The starting design is a 69-residue helical minibinder directed at a thioesterase domain-containing protein from Halieaceae. All structures and binding outcomes described here are computed, not measured.

Target sequence: MTGRKKQGHFSALNITLVDCGDDWAEMSLTPTAALIGDPSTGALHSGPITTLLDSALGIAASVALPRLGFAPTIDLRVDHLRMANVNEPLIARGEVIRITRNVLFAKGSVRQGDVEIAHAVGNFVRLSDDVLAMAEAHIKQQLDTMENSDES

Starting binder sequence: SRRRRRRRRLRRILEFQLRFLDFYERFPDELEEIAEEAGSELPPGRFRIPRDEVRREKAFLRELIRQLS

Computed backbone of the complex, before any changes:
């Protein structure tokens, strides 16, 4: 399990959506002292940076789909370029660079101010129209027949 | 506004994905069956998401939906 998985509460890493468009997303992470991985330098753990990038690229892939769908990560390669510190927010931008029949390709980077901390390329599953249509129908049927315990 | 429409669209996407993960968690083999029925090829390991990973992703999606509400 990566550092992202070891830190299973990093969906609560204060990761927030800054903005998104038709094929891109911008996400923010506000670091805390708990994320310091090297006390001698003040450098943050790399796991939160990877999680932020995966989130930004994943949301970019999600908004780029032509219809409602699910685009799970196939792989993500992160180049960590510079040490990140606790003193500034991490801002990640992801964008889709190509959509094929079965894959969305995305790239992105994370910065603190004007300093690029890391960049990534990633691939995301694109489900076929037939699979999406059948899954949508099944999910709709489940919503209609499930009590949906949140709705009482 | 355009920004408000984009945020509503993203919220709908995330809500669908949350319901998809709810469905997957309850019926993990169904997606492979759907793909097979549709004549699509899915790598088998692509849809074997560990339970703890599903729970973490659902928590992430719920938080983003809250921010967009």
């Amino acid at each position: 399990m990566t550092g992202r998985k070891k830190q299973g509460h990093f969906s609560a890493l204060n990761i927030t959506l800054v903005d998104c468009g038709d094929d891109w997303a911008e996400m923010s992470l506000t670091p805390t002292a708990a994320l310091i991985g090297d006390p001698s330098t003040g450098a943050l753990h790399s796991g939160p940076i990877t999680t932020l990038l995966d989130s930004a690229l994943g949301i970019a892939a999600s908004v780029a789909l032509p219809r409602l769908g699910f685009a799970p990560t196939i792989d993500l390669r992160v180049d960590h370029l510079r040490m990140a510190n606790v003193n500034e927010p991490l801002i990640a931008r992801g964008e889709v660079i190509r959509i094929t029949r079965n894959v969305l390709f995305a790239k992105g980077s994370v910065r603190q101010g004007d300093v690029e901390i890391a960049h990534a390329v990633g691939n995301f599953v694109r489900l076929s129209d037939d699979v999406l249509a059948m899954a949508e129908a099944h999910i709709k049927q489940q919503l209609d027949t499930m009590e949906n315990s949140d709705e009482s | 506004s355009r920004r408000r429409r984009r945020r509503r669209r993203l919220r709908r996407i995330l809500e669908f994905q949350l319901r998809f993960l709810d469905f997957y968690e309850r019926f993990p083999d169904e997606l492979e069956e759907i793909a097979e029925e549709a004549g699509s090829e899915l790598p088998p390991g692509r849809f074997r998401i560990p339970r703890d990973e599903v729970r973490r992703e659902k928590a992430f999606l719920r938080e983003l939906i809250r921010q967009l509400s």

The binder's first helix runs from the target's strand at Leu17 to Cys20, past Ile59 and Ser62, to the loop around Phe70 and the helix bearing Ala135. Its second helix rests on target Val131 and Met134, and a loop reaches target Leu127. Its third helix lies against target Met27, Ser55 and Ile59. Each mutant is made from the best design so far and compared with it.

## Mutant 1: positions 6 and 10

Arg6 to Leu and Leu10 to Ile alter the first helix. Arg6 hydrogen-bonds to the backbone of target Cys20, while Leu10 packs against target Leu17, Cys20, Ile59 and Val63. The predicted effect on engagement is a large reduction. Each new residue touches only Cys20. The lost hydrogen bond may matter, as may isoleucine's poorer fit to the hydrophobic patch.

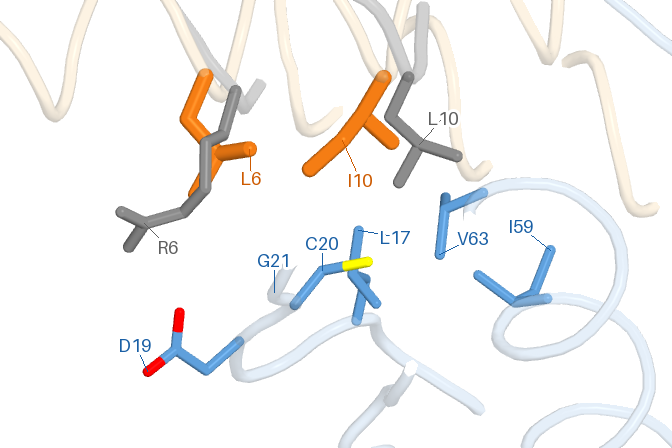
Arg6 to Leu and Leu10 to Ile near target Leu17, Cys20, Ile59 and Val63, with old side chains gray, new ones orange and target residues blue. Dashes in these pictures mark polar contacts in a single prediction; a bond that most other predictions lack is treated as absent in the text.

## Mutant 2: positions 27 and 46

Phe27 to Leu and Arg46 to Lys change loop residues that touch target Gln142 and Ile74, respectively. Grafting them onto the starting design loosens its predicted grip. Neither replacement keeps a steady contact, perhaps because these smaller side chains fall short of the surface.

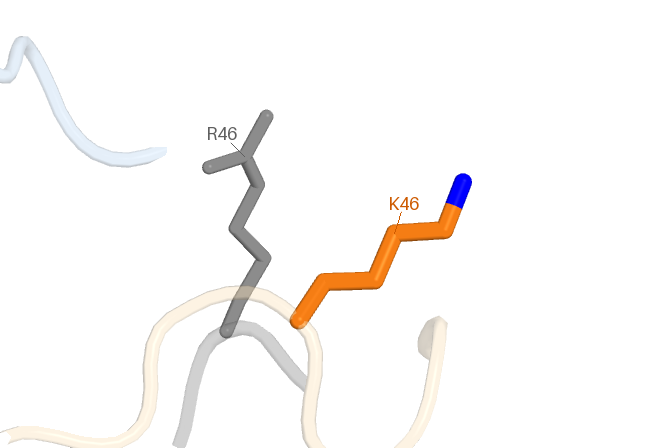
Arg46 to Lys, with the old binder laid onto the new pose and no target residue near enough to draw.

## Mutant 3: positions 6 and 7

Arg6 to His replaces the hydrogen-bond donor to target Cys20, and Arg7 to Phe replaces a residue that only grazes target Leu17 and Val18. Introducing the pair raises predicted binding, and this becomes the best design so far. His6 packs on target Cys20 and Gly21, while Phe7 covers Leu17, Asp19 and Cys20. The aromatic ring plausibly extends the hydrophobic contact beside binder Leu10, although the mutations are not separated here.

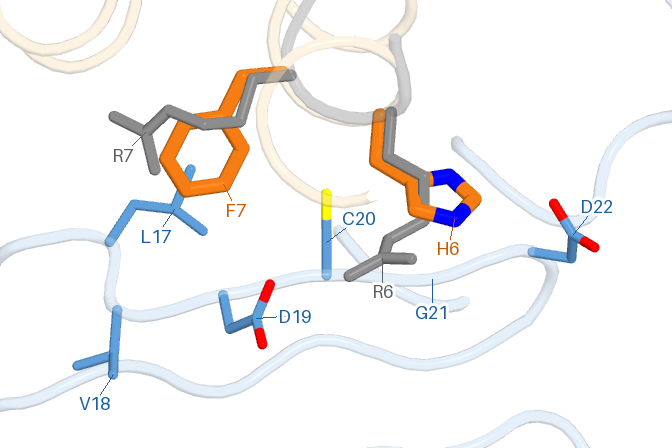
Arg6 to His and Arg7 to Phe beside target Leu17 through Asp22.

## Mutant 4: positions 17 and 60

Gln17 to Met changes a residue that hydrogen-bonds to target Ser62 and the Gly69 backbone. Phe60 to Leu changes one that packs on target Phe10, Ser55 and Ile59. Modelled engagement falls sharply. Met17 retains packing on target Phe70 but loses the hydrogen bonds, and Leu60 touches target Ile15 instead of the former partners. Either the missing amide or the missing ring could account for the fall.

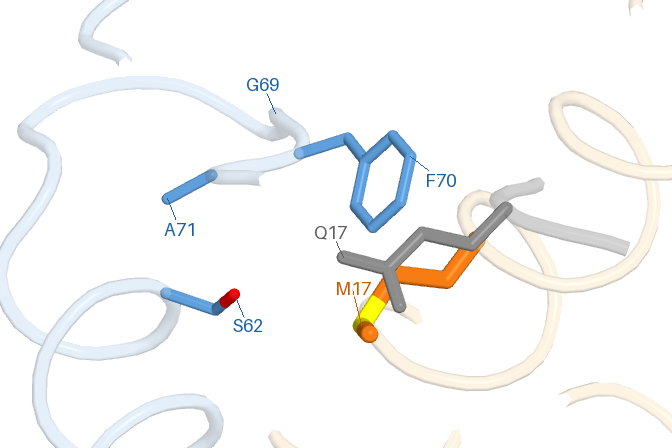
Gln17 to Met beside target Ser62, Gly69 and Phe70.

## Mutant 5: positions 38 and 47

Ala38 to Gly removes a methyl group from against target Val131, and Phe47 to Gln removes a ring from target Val125 and Leu127. The predicted grip is essentially unchanged, and the mutations are not kept. Gly38 merely brushes target Ser128, and Gln47 has no lasting contact, suggesting that the original packing contributes little.

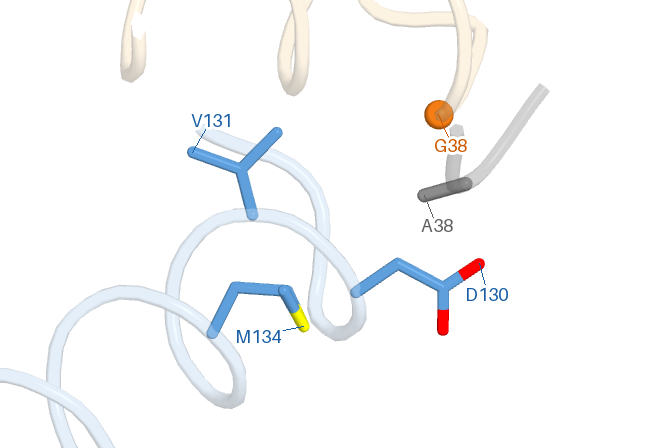
Ala38 to Gly near target Asp130, Val131 and Met134.

## Mutant 6: positions 56 and 63

Arg56 to Ala and Glu63 to Asp shorten third-helix residues that have no steady target contact. Introducing them leaves predicted binding about the same, so neither is retained. Ala56 grazes target Arg4 and Asp63 grazes target Ile15, apparently too lightly to matter.

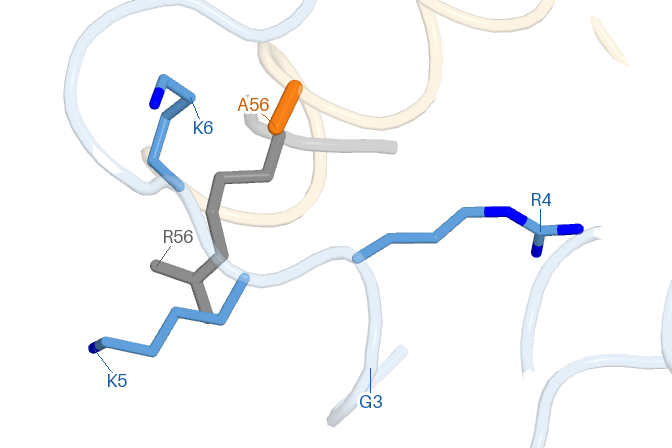
Arg56 to Ala near target Gly3 through Lys6.

## Mutant 7: positions 14 and 31

Leu14 to Ala and Leu31 to Asp replace leucines that lie just within reach of target Ile59 and Val131, respectively. Computed engagement is comparable, and the best design so far stands. Neither new residue holds a contact, the pose shifts, and binder Phe20 and Phe23 leave target Ile139. The modelled interface seems to tolerate some movement along this edge.

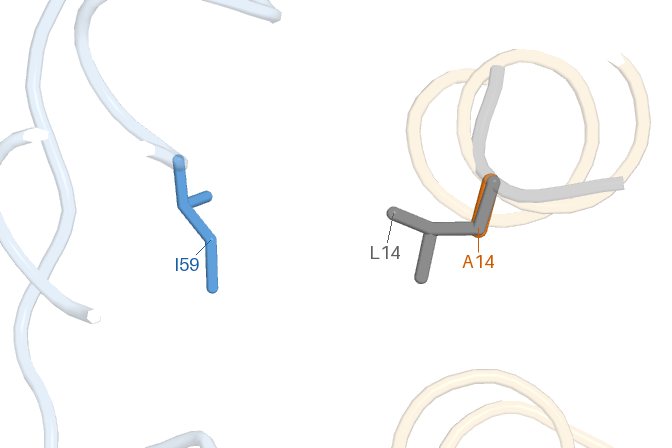
Leu14 to Ala near target Ile59.

## Mutant 8: positions 6 and 40

His6 to Arg restores the original residue against target Cys20 and Gly21, while Ser40 to Asp changes a loop residue in faint contact with target Ser128 and Val131. The predicted grip stays much the same, and the pair is set aside. Arg6 forms a salt bridge with target Asp19 and bonds to the Cys20 backbone, and Asp40 hydrogen-bonds to Ser128. Exposed polar contacts compete with water, which may limit their value. Arginine's acceptability here also points to Phe7 as the likelier source of the gain in mutant 3.

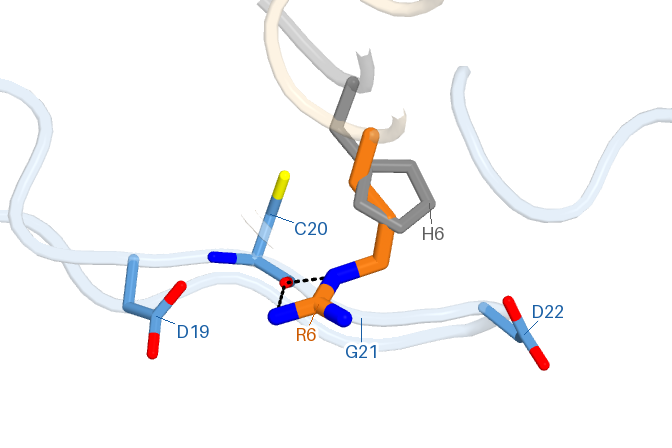
His6 to Arg beside target Asp19 through Asp22.

## Mutant 9: positions 43 and 56

Pro43 to Leu, in the loop, and Arg56 to Ala, in the third helix, replace residues without steady target contacts. Introducing them raises predicted binding, giving a new best design so far. Leu43 and neighboring Pro44 pack on target Val125, which binder Phe47 releases, and Ala56 packs on target Lys6. Since Ala56 brings no gain in mutant 6, the new hydrophobic loop contact is the likelier cause, though the mutations may cooperate.

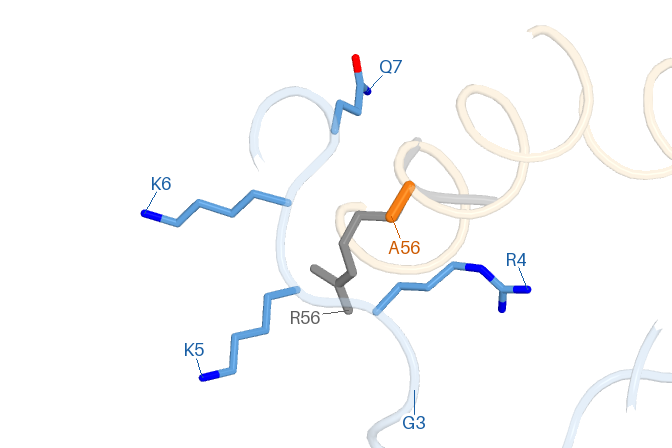
Arg56 to Ala beside target Gly3 through Gln7.

## Mutant 10: positions 6 and 56

His6 to Arg and Ala56 to Arg restore starting residues. In this background, His6 hydrogen-bonds to target Asp22 and the Cys20 backbone, and Ala56 touches target Lys6. Predicted engagement is reduced. Arg6 trades Asp22 for a salt bridge with target Asp19, and Arg56 lies against target Gly8. Arginine may be unwelcome near the target's basic N-terminus, but mutant 6 shows no benefit from removing it, so any such cost would depend on context.

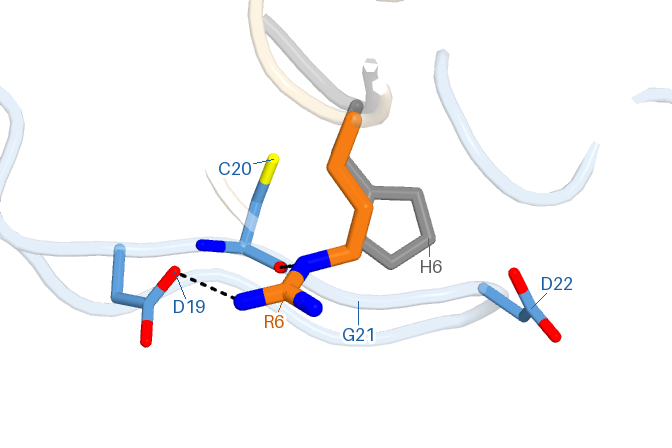
His6 to Arg near target Asp19, Cys20, Gly21 and Asp22.

## Mutant 11: positions 3 and 60

Arg3 to Phe replaces a residue that pairs with target Asp19 and bonds to the Val18 backbone. Phe60 to His changes the ring against target Phe10, Ser55 and Ile59. Grafting them on greatly loosens the predicted grip. Phe3 finds no steady partner, while His60 keeps Phe10 and hydrogen-bonds to Ser55 but loses Ile59. Together with mutant 4, this suggests that position 60 needs a large nonpolar ring, although the lost salt bridge could also be responsible.

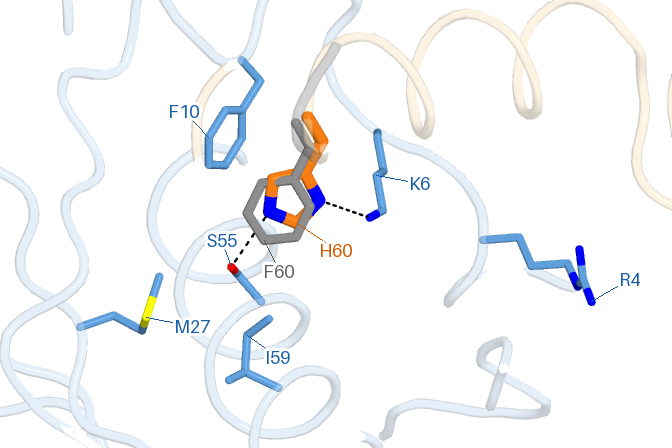
Phe60 to His among target Phe10, Met27, Ser55 and Ile59.

## Mutant 12: positions 42 and 57

Leu42 to Phe enlarges a residue that skims target Val125, Leu127 and Val131, and Glu57 to His replaces the salt-bridge partner of target Arg4. Introducing them lowers predicted binding. Phe42 packs on Val125 and Leu127, but His57 only brushes target Phe70, and binder Phe60 loses target Phe10. The added packing may not compensate for a less well anchored third helix.

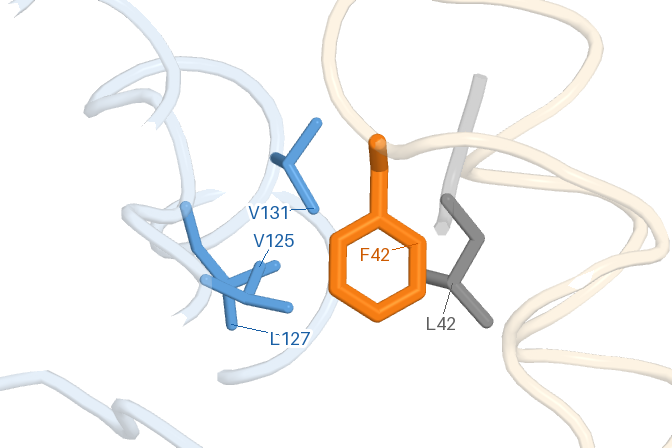
Leu42 to Phe beside target Val125, Leu127 and Val131.

## Mutant 13: positions 12 and 55

Arg12 to Tyr changes a residue in marginal contact with target Leu68, and Arg55 to Gln changes one with no steady contact. Modelled engagement declines. Tyr12 packs on Leu68 and Gln55 remains unengaged, while binder Arg9 loses its hydrogen bond to the target Leu65 backbone and Pro44 leaves target Val125. These indirect losses may outweigh the ring's contribution.

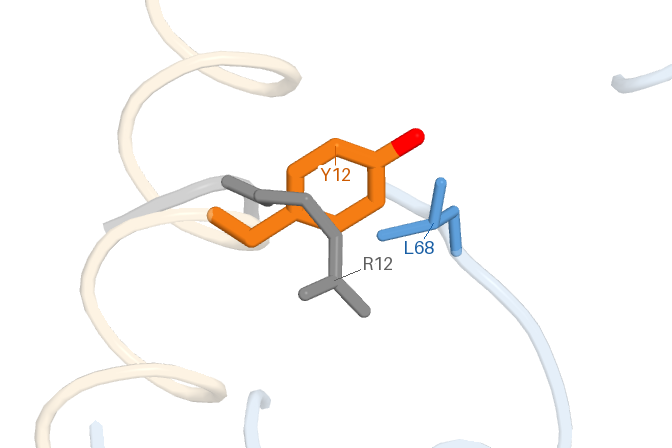
Arg12 to Tyr beside target Leu68.

## Mutant 14: positions 19 and 67

Arg19 to Gly removes a side chain resting on target Ile139. Gln67 to Arg replaces an amide bonded to the backbone of target Ile15 and Leu17. The predicted grip loosens. Gly19 scarcely reaches Ile139, and Arg67 keeps only packing on target Thr16. Glutamine can both donate and accept hydrogen bonds along a strand edge, whereas arginine's side chain only donates. Glycine may also destabilize the first helix.

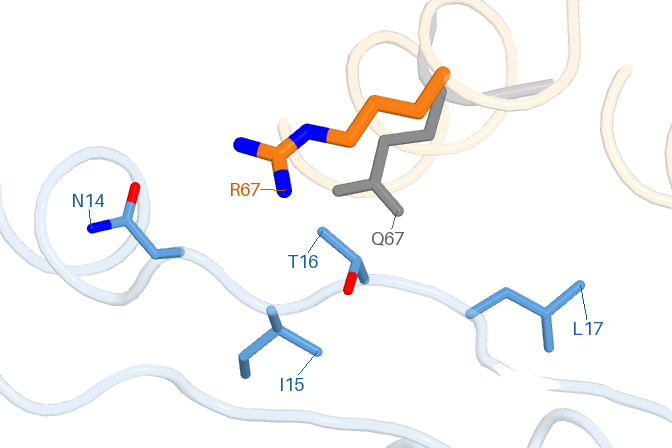
Gln67 to Arg along target Asn14 through Leu17.

## Mutant 15: positions 55 and 56

Arg55 to Glu reverses the charge of a residue with no steady target contact, and Ala56 to Ser adds a hydroxyl beside target Lys6. Introducing them lowers predicted binding. Glu55 stays unengaged, and Ser56 only grazes target Lys6 and His9. These small contact changes do not clearly explain the result. Arg55 is also replaced in mutant 13, so it may have an indirect role.

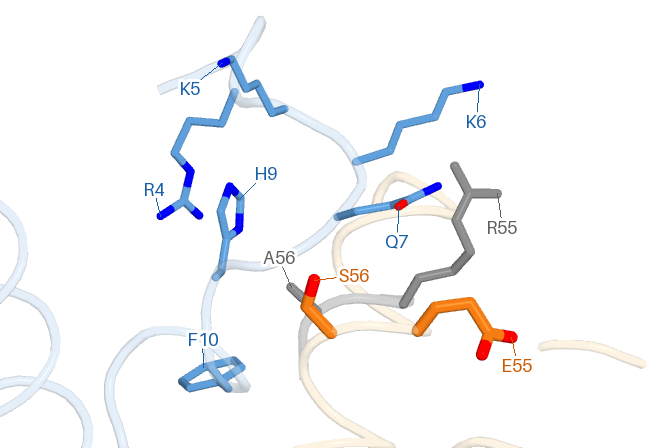
Arg55 to Glu and Ala56 to Ser near target Arg4, Lys6 and His9.

## Mutant 16: positions 10 and 53

Leu10 to Gln places an amide where leucine packs on target Leu17, Cys20 and Ile59, and Glu53 to Ser shortens a residue that just reaches target Met1. Predicted engagement drops steeply. The binder cannot be placed reliably, so its new contacts are unknown. A polar group on the hydrophobic patch is the probable cause, consistent with the sensitivity suggested by mutant 1.

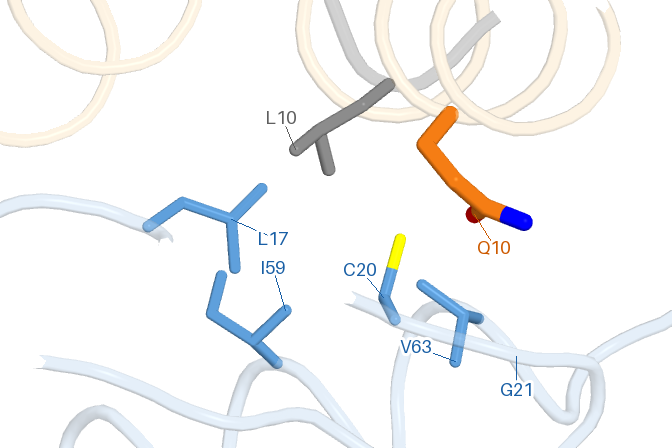
Leu10 to Gln near target Leu17, Cys20, Ile59 and Val63.

## The best design overall

Mutant 9 is the best design, carrying Arg6 to His, Arg7 to Phe, Pro43 to Leu and Arg56 to Ala. It is predicted to bind far better than the starting design, with a confidently modelled interface.

Final binder sequence: SRRRRHFRRLRRILEFQLRFLDFYERFPDELEEIAEEAGSELLPGRFRIPRDEVRAEKAFLRELIRQLS

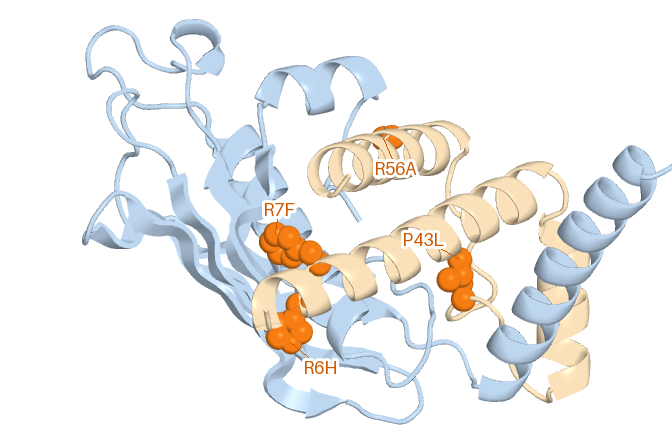
The final complex, with the target pale blue, the binder pale orange and side chains that differ from the start as orange spheres.

## What the target favors

Because the mutations come in pairs, individual preferences remain inferences. The predictions favor hydrophobic coverage of the target surface around Leu17, Cys20 and Ile59, supplied by binder Phe7 and Leu10, with Phe60 extending it to target Phe10. They also favor leucine at binder position 43, against target Val125.

Around this packing, they favor well-matched polar groups: binder Gln17 for target Ser62 and Gly69, Gln67 for the strand backbone, Arg3 for target Asp19 and Glu57 for target Arg4. Binder position 6 suits a hydrogen-bond donor, histidine or arginine, and the best design has a small alanine at position 56. Binder positions 14, 31, 38, 40, 47 and 63 appear more permissive.

The predictions argue against polar or beta-branched residues at binder position 10, smaller or more polar rings and chains at position 60, loss of the glutamine amides, and peripheral contacts gained at the expense of these anchors.